Side-chain choices in a minibinder against Mth938-like domain-containing protein

The target is Mth938-like domain-containing protein: MIEHYSFGRIVIDGKEYTKDLIIYPDKIRANWWRKEGHKLHIEDIKEVLEYKPEILIVGTGYSGFMEVPKQVKEEIEKRNIKLIVEKTKEACKIYNQLYKKHKVVAALHLTC

The starting minibinder is: SVPEANEEFHEEMKRIVEEYAERDEEPDFRRLVEEVAREIPVSEEFKRRQVSDHESYYRLLMRKKAQ

Backbone model:
């Protein structure tokens, strides 16, 4: 459960993280690094695609500065993954609503 | 605190960049970051990231206006 989110900071199950991360049902991939800081590439989520979640939530940052290109959305959806793209505060709320009911992965950008 | 200063810096930068985008003017992002840093001190590493992040945001705003 995500307990708190603010600019550059997230608390999950009592643990604080200050870098971008991916939340899986059974683990957290801390220090999620992307090829291009302002744009999601399919290479950035290869592990997520192999995991095959029902739902992928992408948090685009505190102010939504991370772009998710149309091509990347289409590639995710071709794999029968429901994609939710929101600013990270809203993405956290949706994650908390869904993670107990569905196989959910959340890839979260924490700053801009 | 450091987290609060970083958030305040980001919000001030975002506000100013949005004003420039509204006027169809492109700021000098490095100069802008230094001006904001005089009022809201943050680390040098954070300042450098803010330059890149807000320039990218400006480009996104201008692309959306053109659509």
């Amino acid at each position: 459960m995500i307990e708190h989110y603010s600019f550059g900071r997230i608390v999950i199950d009592g643990k604080e993280y200050t870098k971008d991360l991916i939340i899986y049902p059974d683990k957290i991939r801390a220090n999620w690094w992307r090829k291009e800081g302002h744009k999601l590439h399919i290479e950035d989520i290869k592990e997520v695609l192999e995991y095959k979640p029902e739902i992928l939530i992408v948090g685009t940052g505190y102010s939504g500065f991370m772009e998710v290109p149309k091509q990347v959305k289409e590639e995710i959806e071709k794999r029968n993954i429901k994609l939710i793209v929101e600013k990270t505060k809203e993405a956290c709320k949706i994650y908390n609503q869904l993670y107990k009911k569905h196989k959910v992965v959340a890839a979260l950008h924490l700053t801009c | 605190s450091v987290p609060e200063a970083n958030e305040e810096f980001h919000e001030e930068m975002k506000r100013i960049v949005e004003e420039y985008a509204e006027r169809d003017e492109e700021p000098d992002f490095r100069r802008l970051v230094e001006e904001v840093a005089r009022e809201i001190p943050v680390s040098e590493e954070f300042k450098r990231r803010q330059v890149s992040d807000h320039e990218s945001y400006y480009r996104l705003l201008m692309r959306k206006k053109a659509q």

All structures, and all verdicts on whether a mutation helps, harms or maintains binding, are computed rather than measured.

What does p.Asp53Arg, in the binder's third helix, do to the starting design?

Prediction: It scores far below the start. Asp53 hydrogen-bonds to target His38 and lies against both that ring and target Cys112, whereas the arginine variant cannot be placed reliably. A long, positive side chain probably fits this site poorly. The start remains the template, the design on which the next variant is built.

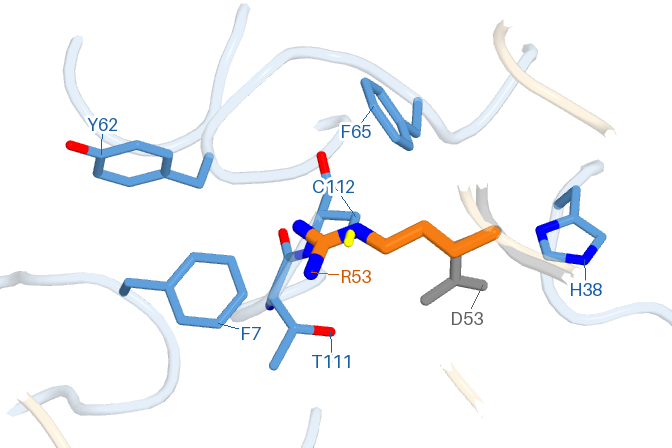
Mutation p.Asp53Arg overlaid on the template's pose, with the old side chain gray, the new one orange and target residues, including His38, Phe65 and Cys112, blue. Here and below, any dashes link polar atoms that lie close in one sampled model; the description keeps to bonds found in a majority of the models.

How does p.Asp53Asn compare at the same position?

Prediction: The modelled interface improves, and this variant becomes the template. Asn53 still touches target His38 and Cys112 but gives up the hydrogen bond to His38, which binder Ser56 now makes instead. The site may prefer a neutral group of aspartate's size, or the rearranged bond may supply the benefit.

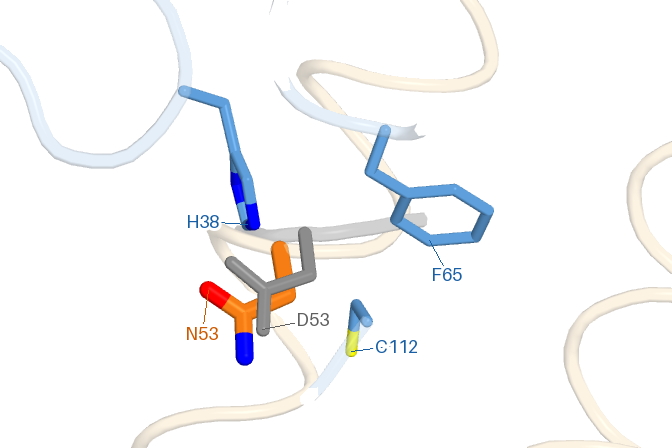
Mutation p.Asp53Asn beside target His38, Phe65 and Cys112.

In the binder's first helix, what follows from p.Asn6Asp?

Prediction: Computed binding is essentially unchanged, so the template keeps Asn6. Both side chains rest against target Phe7, suggesting that their shared shape matters more here than charge.

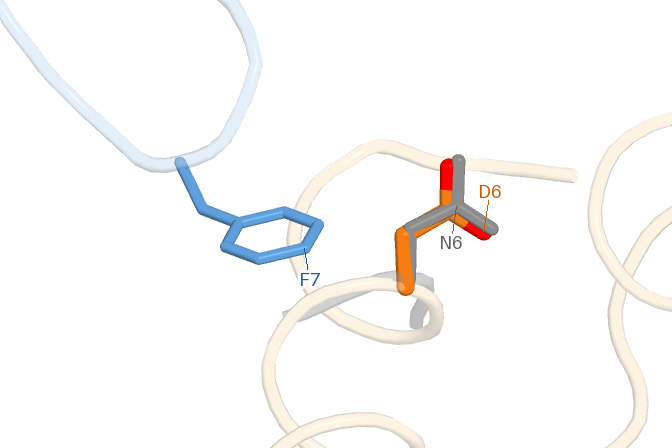
Mutation p.Asn6Asp next to target Phe7.

What happens with p.Phe46Gly in the third helix?

Prediction: The mutation is computed to be unfavorable. Phe46 meets target Phe7, while glycine has no side chain to reach it. Binder Asn6 also loses its contact with Phe7, and binder Ser56 now touches target His38 without the hydrogen bond. Removing the ring plausibly loosens the packing around Phe7, and glycine may also make the helix less stable.

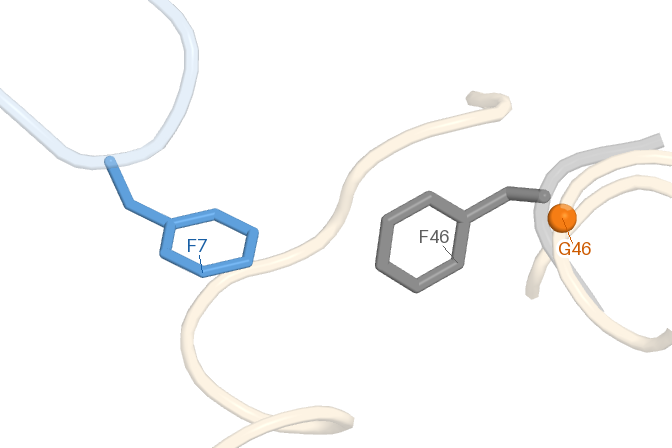
Target Phe7 and the site of p.Phe46Gly.

How does the design respond to p.His10Tyr in the first helix?

Prediction: The modelled interface deteriorates sharply. His10 nestles among target Phe7, Tyr62, Phe65 and Cys112 and hydrogen-bonds to target Ser63. With tyrosine, no dependable binding arrangement emerges. The larger ring probably crowds this aromatic pocket and cannot put its polar group where histidine does.

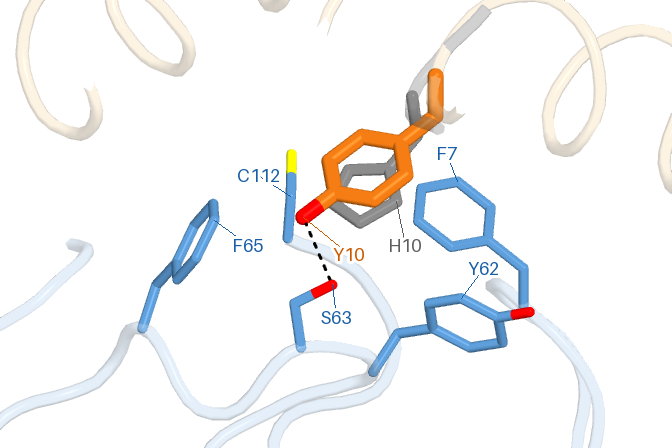
Mutation p.His10Tyr among target Phe7, Tyr62, Ser63, Phe65 and Cys112.

One helical turn along, what is the effect of p.Lys14Leu?

Prediction: It is predicted to weaken binding greatly. Lys14 lies along target Ser63 and Phe65, but leucine reaches only Phe65, and the hydrogen bond from binder Ser56 to target His38 disappears. Lysine's long, flexible chain and charged tip may suit this partly polar surface better.

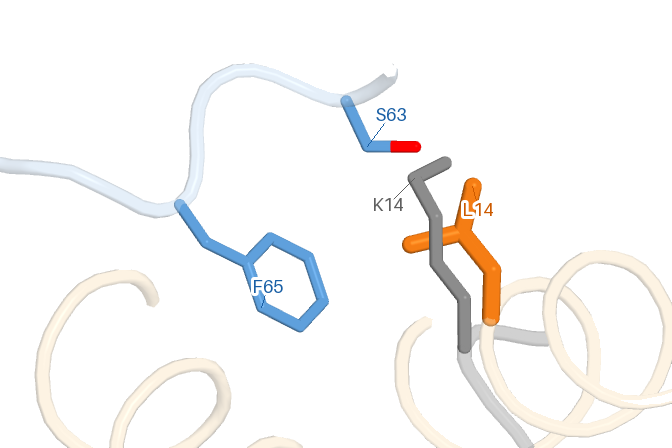
Mutation p.Lys14Leu with target Ser63 and Phe65.

Back at binder position 6, how does p.Asn6Ile fare?

Prediction: This variant underperforms badly in silico. Asn6 sits against target Phe7, while isoleucine leaves the binder's placement uncertain, so contacts cannot explain the loss. Since aspartate is tolerated, the position seems to favor a small polar residue over a branched hydrophobic one.

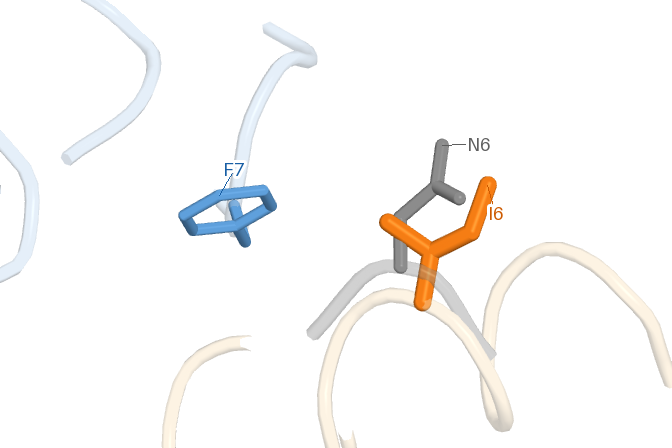
Mutation p.Asn6Ile superimposed on the template's pose near target Phe7.

What does p.Phe46Ile do in the third helix?

Prediction: It scores far below the template. Isoleucine fails to maintain phenylalanine's contact with target Phe7, although binder Ser56 gains packing against target His38. Hydrophobicity alone appears insufficient without the reach and flat face of a ring. The contacts do not explain why the loss exceeds that with glycine.

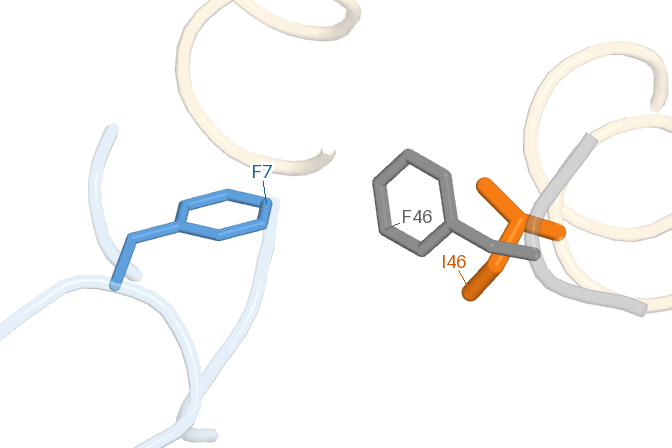
Mutation p.Phe46Ile shown with target Phe7.

And what of p.Phe46Tyr?

Prediction: The variant scores about level with the template, which retains Phe46. Tyrosine only grazes target Phe7, where phenylalanine makes fuller contact. Taken with glycine and isoleucine, this suggests that an aromatic ring is what counts, perhaps partly by supporting the binder's own fold.

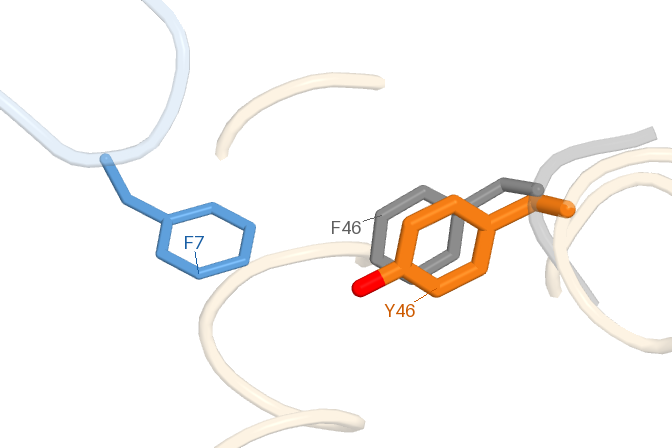
Target Phe7 alongside p.Phe46Tyr.

Where does p.Lys14Ile, in the first helix, rank?

Prediction: It is computed to be strongly unfavorable. Like leucine, isoleucine keeps the contact with target Phe65 and loses that with target Ser63. The hydrogen bond to target His38 also shifts from binder Ser56 to binder Asn53. Both replacements for Lys14 point to a need for its reach or polarity, without separating the two.

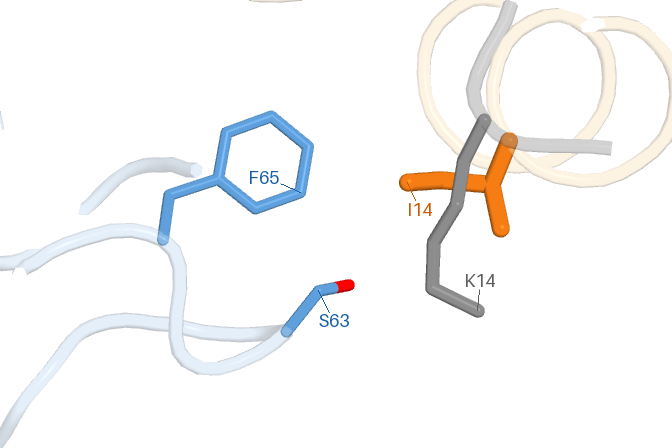
Mutation p.Lys14Ile near target Ser63 and Phe65.

What results from p.Ser56His in the third helix?

Prediction: The mutation is predicted to strengthen binding and joins Asn53 in the template. Serine hydrogen-bonds to target His38, whereas histidine leans against that residue and hydrogen-bonds to the backbone of target Phe65. A ring that offers both packing and a polar bond probably bridges these loop residues better. The gain comes even though binder Lys14 loses touch with Phe65.

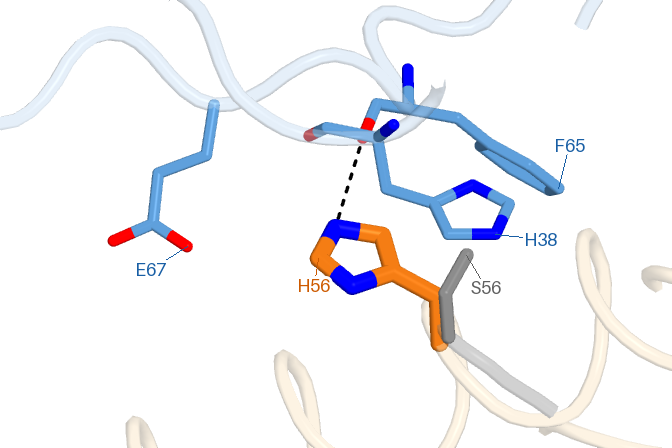
Mutation p.Ser56His with target His38, Phe65 and Glu67.

Near the end of that helix, what does p.Arg63Tyr change?

Prediction: The variant scores below the new template. Binder Arg63 forms a salt bridge with target Glu67, while tyrosine finds no lasting partner on the target. Binder Leu60 loses its contact with Glu67 too. The likely cost is the removal of a positive charge facing an acidic residue.

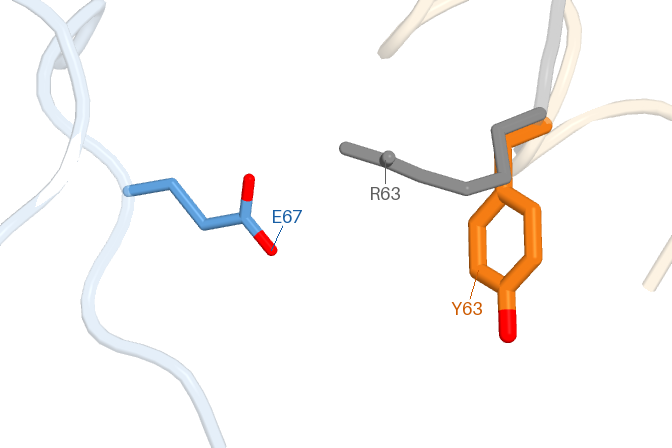
Mutation p.Arg63Tyr and target Glu67.

How does p.His10Gln behave in the first helix?

Prediction: Binding is expected to weaken severely. Histidine's aromatic contacts and its bond to target Ser63 give way to a complex with no trustworthy geometry. Glutamine can form hydrogen bonds and tyrosine has a ring, so the pocket seems to need histidine's compact combination of both.

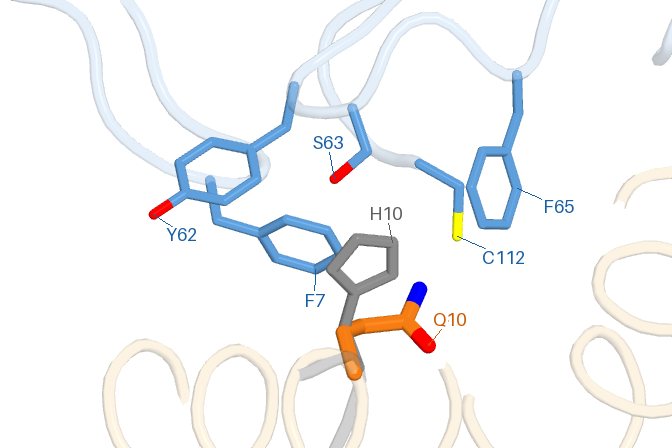
Mutation p.His10Gln laid onto the template's pose amid target Phe7, Tyr62, Ser63, Phe65 and Cys112.

With His56 now in the binder, what does p.His10Tyr give?

Prediction: It again scores far below the template. No convincing docked arrangement replaces the one in which His10 fills the pocket beside target Ser63. The gain at binder position 56 apparently cannot compensate for disturbing this site.

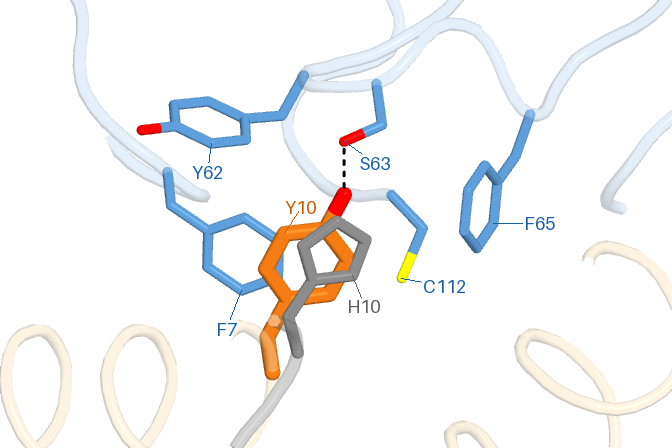
Target Phe7, Tyr62, Ser63, Phe65 and Cys112 around p.His10Tyr.

At the beginning of the first helix, what comes of p.Pro3Phe?

Prediction: This variant outperforms the template in silico and replaces it. Pro3 has no persistent contact with the target, but Phe3 covers target Gly8, the strand residue Arg9 and Thr18. Binder Lys14 also regains its contact with target Phe65. The broad ring probably helps by burying additional surface, including backbone left accessible by glycine.

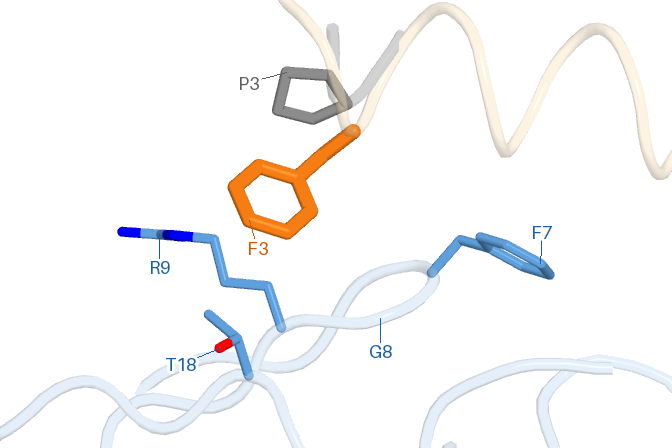
Mutation p.Pro3Phe beside target Gly8, Arg9 and Thr18.

What is the consequence of p.Tyr57Phe in the third helix?

Prediction: The modelled interface holds steady, and Tyr57 stays in the template. Either ring presses against target Phe65, so the hydroxyl looks dispensable. Nearby, binder Leu60 picks up a contact with Phe65 as binder Lys14 loses its own.

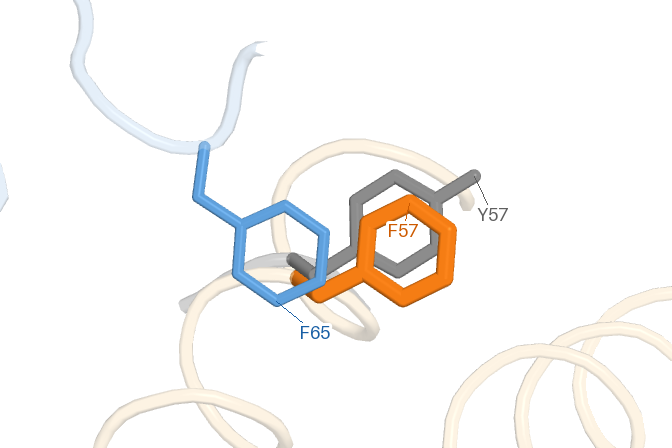
Mutation p.Tyr57Phe next to target Phe65.

How does p.His56Leu, at the neighboring position, turn out?

Prediction: It is computed to be highly unfavorable. His56 touches target His38 and bonds to the backbone of target Phe65, but the leucine variant has no credible placement. Leucine's side chain cannot hydrogen-bond, as serine and histidine both do here, which suggests that this position needs a polar group.

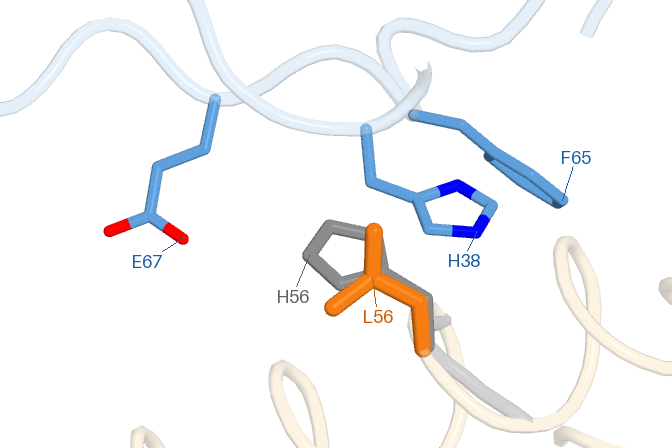
Mutation p.His56Leu overlaid on the template's pose with target His38, Phe65 and Glu67.

The best design of the series carries p.Pro3Phe/p.Asp53Asn/p.Ser56His, scores far above the start and has a confidently predicted interface. Its sequence is: SVFEANEEFHEEMKRIVEEYAERDEEPDFRRLVEEVAREIPVSEEFKRRQVSNHEHYYRLLMRKKAQ

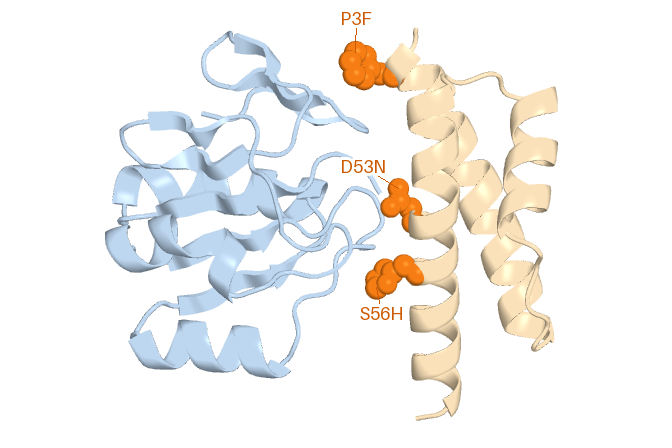
The whole final complex, with the target pale blue, the binder pale orange and the side chains that differ from the start as orange spheres.

The predictions favor a binder whose first and third helices enclose the target's aromatic loop residues Phe7, Tyr62 and Phe65. In the first helix, they call for histidine at position 10 to fill the pocket and bond to target Ser63, lysine at 14, a small polar residue at 6, and phenylalanine at 3 to extend the packing. Binder Glu7 and Glu11 hydrogen-bond to target Tyr62, though no variant tests them.

In the third helix, the models prefer aromatic rings at positions 46 and 57, facing target Phe7 and Phe65 respectively. They also favor asparagine at 53 against target Cys112, histidine at 56 between target His38 and the Phe65 backbone, and arginine at 63 opposite target Glu67. The binder changes they disfavor are tyrosine or glutamine at 10, arginine at 53, loss of the ring at 46 or the salt bridge at 63, and branched hydrophobic side chains at 6, 14 or 56, even though aromatic target residues lie close by.